Q: The target is phosphoribosyl-ATP pyrophosphohydrolase: MKLSTLDQPLFDHLYSDIREFRSTFDLDIENPASLDAQADALHTSLAVEEMTELAEADSLVEQADAIVDSVYVLMGRLVHLGDKKIDDNIGISYLIDILLQMSERLGFSFIDCWNEVHSSNMSKVCRSQQQYDETEAFYAKQGVVLMASTKGDYIIAKCAQDVDVDGKLIRTGKVLKSVYYRPADLVKLVIR

The starting nanobody, numbered sequentially along its chain, is: EVQLLESGGGEVQPGGSLRLSCAASGFLSSFSILSWYRQAPGKQREWVSTILYNGFTLYAESVKGRFTISRDNAKNTLYLQMSSLRAEDTAVYYCAAGRYSLEGPSPFNEANYDYWGQGTLVTVKP

A: The complexes discussed here are modelled, so both structures and binding outcomes are predictions, not measurements.

Q: What does A111W, in the binder's CDR3 loop, do?

A: It ranks about level with the start, which remains the working design. The model cannot place the binder reliably with either the small alanine or the bulky tryptophan, so there are no contacts to compare.

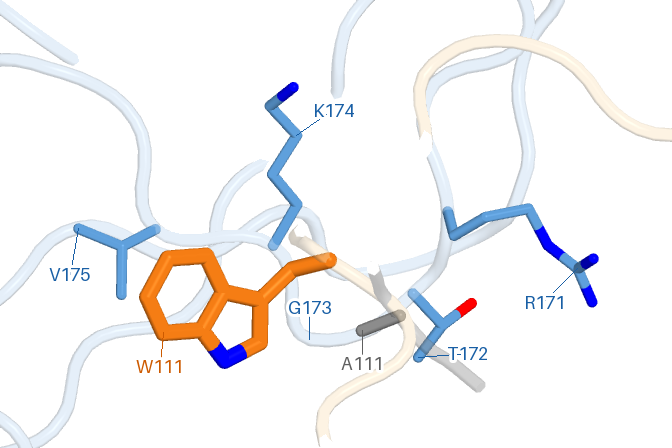
A111W near target Arg171, Lys174 and Val175, with the old side chain gray, the new one orange and target residues blue. Here and below, any dashes link polar atoms that lie close in one sampled model; the description keeps to bonds found in a majority of the models.

Q: And Y59G, in CDR2?

A: The score is essentially unchanged, and Tyr59 stays. Removing its aromatic side chain leaves the binder's placement uncertain.

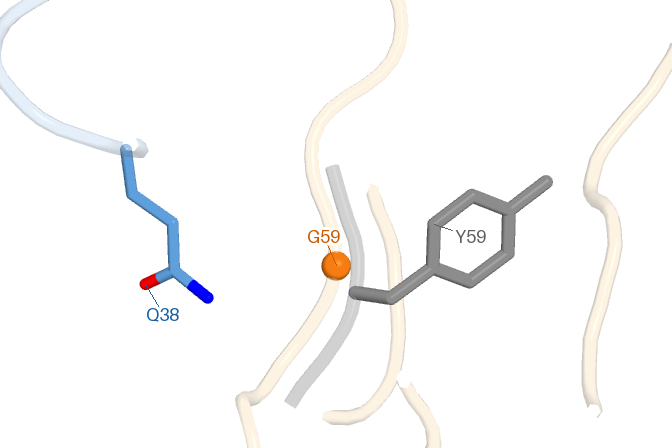
Y59G beside target Gln38.

Q: What about Y59T together with D114Q in CDR3?

A: The pair ranks lower. It removes a ring and a negative charge, but neither design has a dependable pose to explain the drop.

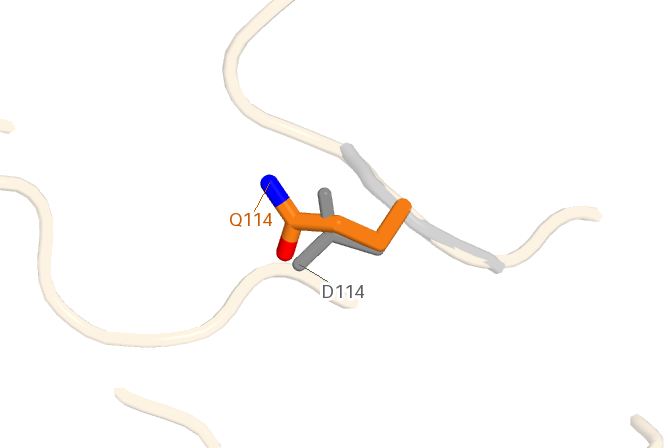
D114Q in the double variant, with the old binder laid onto the new pose and no target residue close enough to draw.

Q: How does D114Q fare alone?

A: It also scores below the working design. Replacing aspartate with a neutral, longer amide is therefore unfavorable by itself, though the geometry is too uncertain to say why.

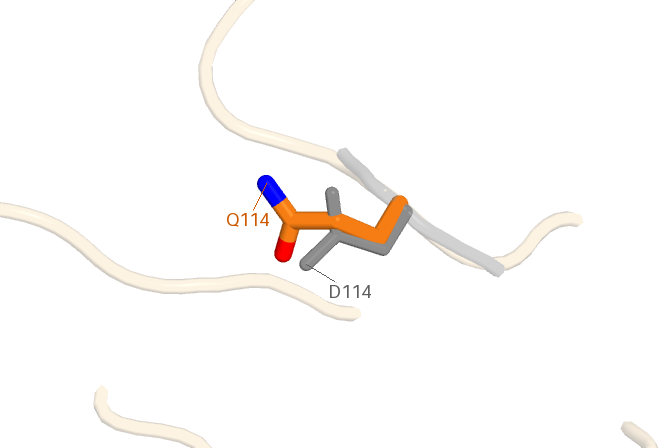
D114Q alone, with the old binder overlaid on the new pose and no target residue in range.

Q: What happens with Y53S in CDR2?

A: This variant is predicted to bind more tightly and becomes the working design. The binder now takes a credible pose, with its Ser53 just grazing Glu49 on a target helix. So faint a contact does not explain the gain.

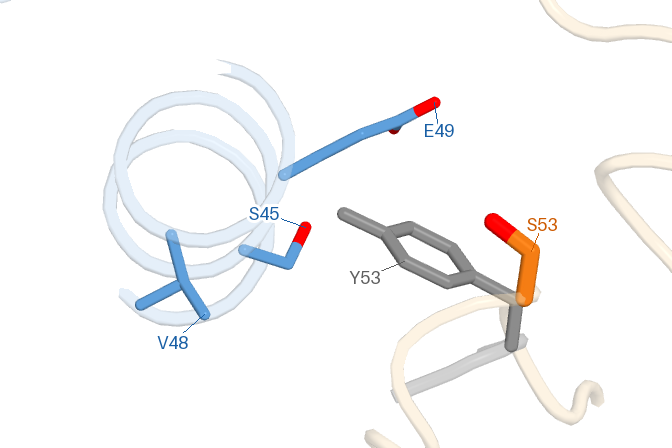
Y53S with target Ser45, Val48 and Glu49.

Q: With Ser53 in place, what does E103Q do in CDR3?

A: It is expected to hurt. The binder's Glu103 rests against target Phe21, Phe25 and Lys124, forming a salt bridge with the lysine. Glutamine has a similar shape but no charge, and the pose becomes unreliable, suggesting that the charge pairing matters.

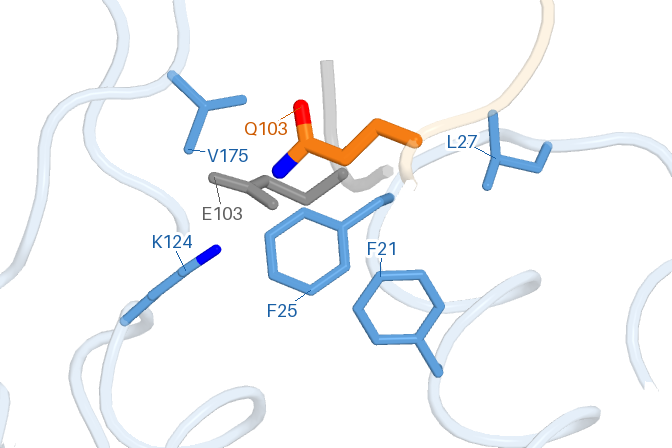
E103Q among target Phe21, Phe25 and Lys124.

Q: And Y100F, in the same loop?

A: It ranks about the same and is not kept. The binder's Tyr100 lies against target Leu46. Phenylalanine keeps that contact and adds target Glu49, while binder Phe56 reaches target Ala41. The hydroxyl appears dispensable.

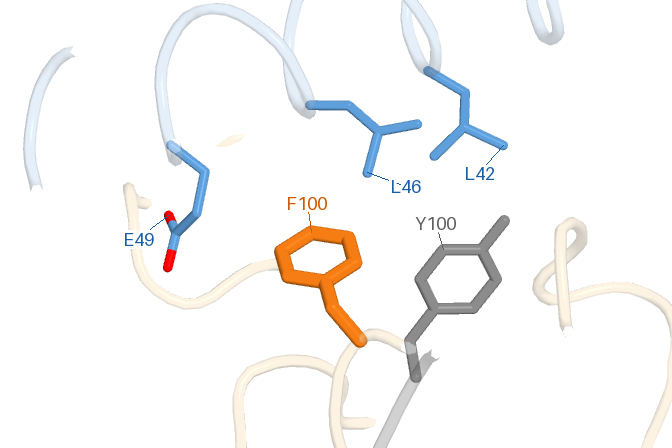
Y100F beside target Leu42, Leu46 and Glu49.

Q: What about reversing a CDR3 charge with E110R?

A: Predicted binding is weaker. The binder's Glu110 forms a salt bridge with Arg171 in a target loop, and with arginine no clear pose emerges. Bringing two positive charges together is a plausible cause.

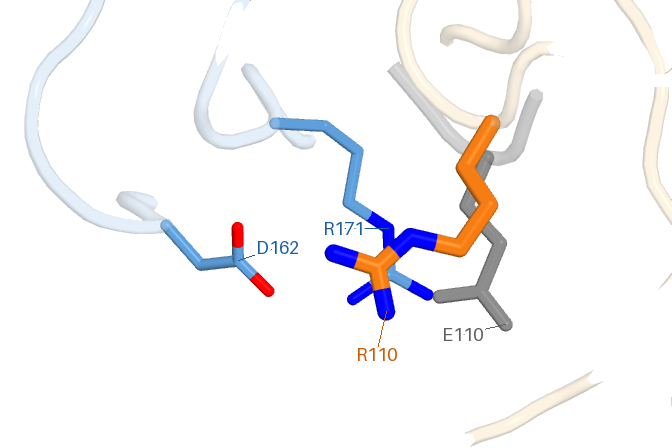
E110R with target Asp162 and Arg171.

Q: How do Y59N in CDR2 and L102V in CDR3 do together?

A: They are inferior by the score. In the working design, Tyr59 has a backbone hydrogen bond to target Gln38, and Leu102 nestles among target Phe21, Leu46, Tyr72 and Val73. The variant cannot be placed with confidence. Valine may be too short for that hydrophobic patch, but the two mutations' effects cannot be separated.

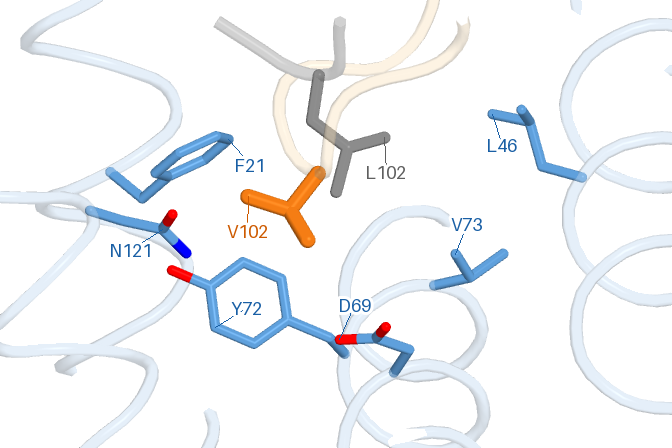
L102V among target Phe21, Leu46, Tyr72 and Val73.

Q: What about F56M with Y59F, both in CDR2?

A: The ranking hardly moves, so neither is carried forward. The binder's Phe56 covers target Thr44, Ser45 and Val48, whereas methionine meets only Thr44, and binder Phe59 has no lasting contact. The lost interactions seem to contribute little.

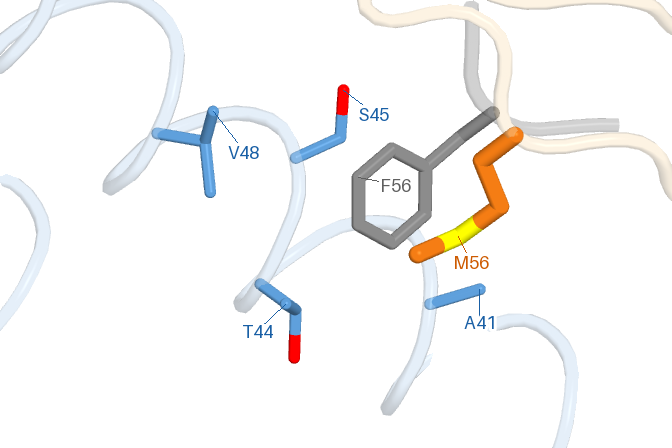
F56M alongside target Thr44, Ser45 and Val48.

Q: And Y59L combined with E103F?

A: This variant scores far below the working design. Its placement is uncertain, with no assurance of the former hydrogen bond to target Gln38 or salt bridge to target Lys124. Phenylalanine cannot supply the charge that E103Q suggests is needed, although Y59L may share the blame.

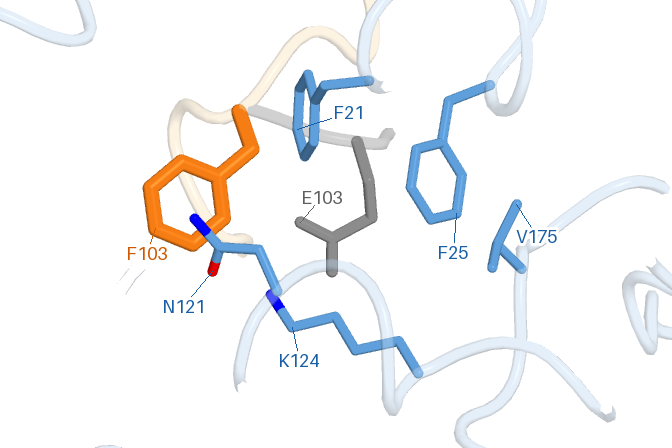
E103F laid onto the earlier design's pose, near target Phe21, Phe25 and Lys124.

Q: What comes of S53I with Y59F?

A: It is roughly a tie, and the working design stands. Like serine, isoleucine only brushes target Glu49. Here the binder's Phe59 retains the backbone hydrogen bond to target Gln38, so that bond does not require the tyrosine hydroxyl.

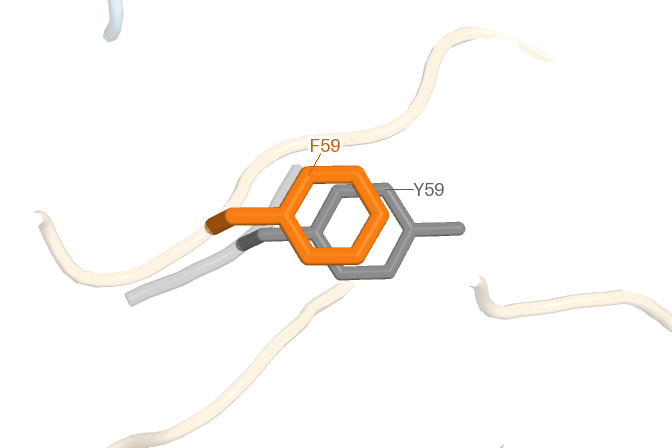
Y59F, with no target residue near enough to show.

Q: How does D114V compare?

A: It is predicted to bind more weakly. The binder's Asp114 sits against target Lys168, makes a backbone-to-backbone hydrogen bond with Leu169 on the same strand, and forms a salt bridge with target Lys174. Valine gives no trustworthy pose. Both it and glutamine remove the charge, which points to that salt bridge.

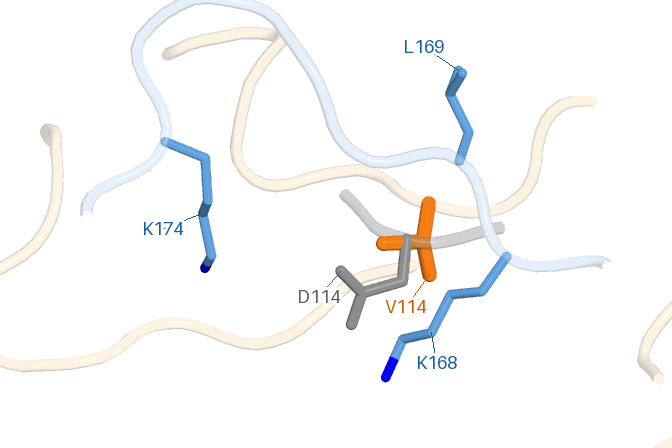
D114V with target Lys168, Leu169 and Lys174.

Q: What does E103W do?

A: It ranks lower, and the pose is again in doubt. A large ring might seem suited to target Phe21 and Phe25, but it cannot replace glutamate's salt bridge to target Lys124. Every replacement tried here shares that shortcoming.

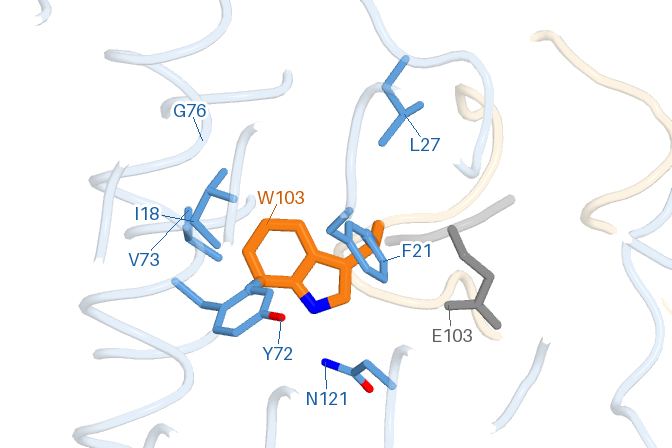
E103W near target Phe21, Leu27 and Tyr72.

Q: What about S53W in CDR2 with Y113N in CDR3?

A: The pair is superior by the score, and both mutations enter the working design. Where serine only skimmed target Glu49, Trp53 spreads across Ser45, Leu46 and Glu49 of that helix. The binder's Tyr113 lightly touches target Leu169 and Arg171, while asparagine keeps only the latter contact.

Elsewhere, binder Leu58 gains contact with target Gln38. Target Arg171 loses its salt bridge to binder Glu110, but also its closeness to the like-charged framework Arg45 of the binder. The broad tryptophan ring is a plausible source of the gain, though neither mutation is tested alone.

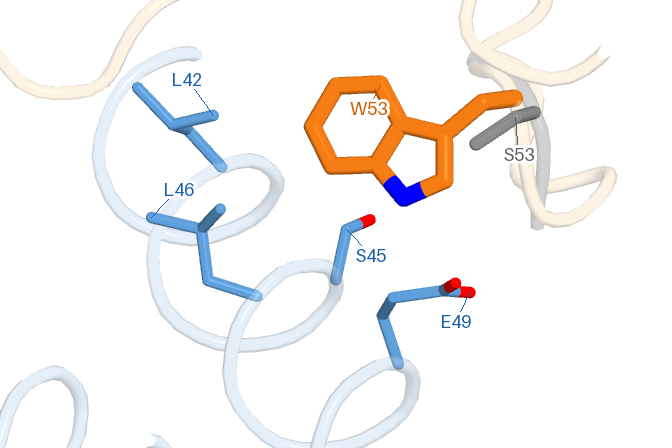
S53W against target Ser45, Leu46 and Glu49.

Q: And Y115K, in CDR3?

A: It is expected to hurt a great deal. The binder's Tyr115 makes only glancing contact with target Gly167 and Lys168, yet lysine leaves no reliable pose. Those contacts hardly explain so large a loss. Repulsion from target Lys168 or lost support for the binder's loop might contribute.

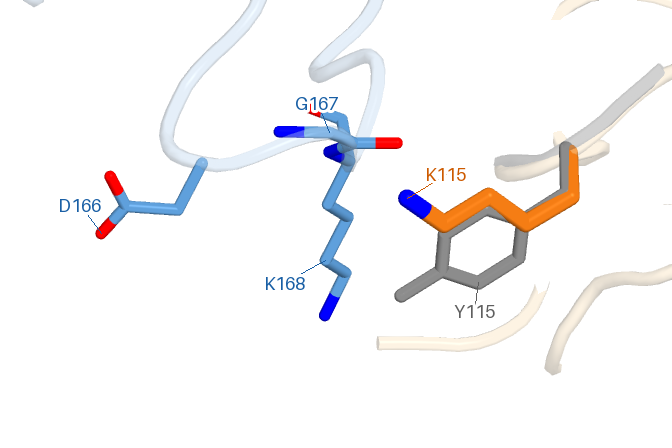
Y115K laid onto the earlier design's pose, beside target Asp166, Gly167 and Lys168.

Q: How does L102W fare?

A: It ranks far lower. The binder's Leu102 fits against target Phe21 and Tyr72, and with tryptophan the model finds no convincing placement. The ring is probably too bulky for this hydrophobic site.

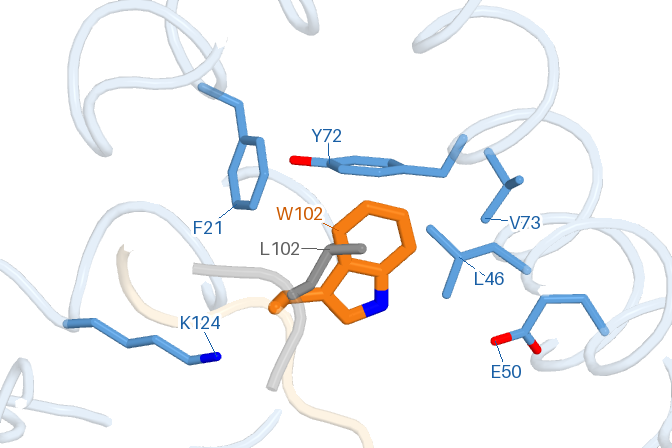
L102W among target Phe21, Leu46, Tyr72 and Val73.

Q: What does N112A do in CDR3?

A: It is predicted to bind much more tightly and joins the working design. Neither asparagine nor alanine touches the target consistently, so the effect looks indirect. Binder Glu110 regains its salt bridge to target Arg171, although binder Arg45 also returns near that positive charge. Alanine may let the loop settle more favorably.

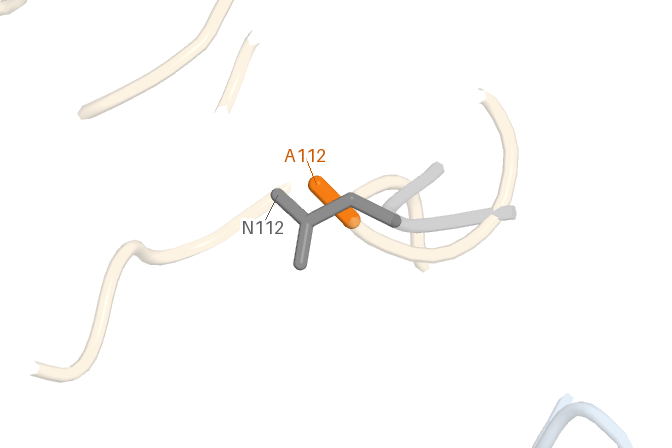
N112A, with no target residue within drawing range.

Q: Which design ranks highest overall?

A: The one carrying Y53W, N112A and Y113N relative to the start. It scores far above the starting nanobody, with moderate confidence in its modelled interface: EVQLLESGGGEVQPGGSLRLSCAASGFLSSFSILSWYRQAPGKQREWVSTILWNGFTLYAESVKGRFTISRDNAKNTLYLQMSSLRAEDTAVYYCAAGRYSLEGPSPFNEAANDYWGQGTLVTVKP

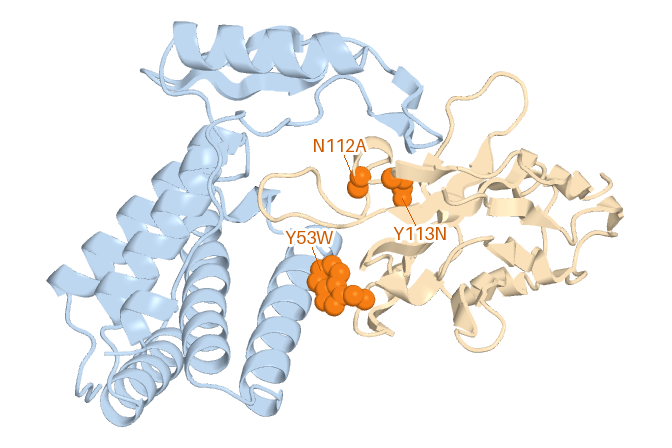
The whole final complex, with the target pale blue, the binder pale orange and side chains that differ from the start as orange spheres.

Q: What does this target want from a binder?

A: The predictions favor acidic CDR3 side chains facing the target's basic ones: binder Glu103 with target Lys124, Glu110 with Arg171, and Asp114 with Lys174. They also favor a medium-sized hydrophobic residue, binder Leu102, against target Phe21, Leu46 and Tyr72.

Along the target helix bearing Leu46, the preferred binder has Trp53, assessed only together with Asn113, and either tyrosine or phenylalanine at position 100. Alanine is strongly preferred to asparagine at binder position 112, while positions 56 and 59 tolerate some change.

The predictions argue against neutralizing the binder's Glu103 or Asp114, reversing the charge of Glu110, crowding position 102 with tryptophan, or replacing Tyr115 with lysine.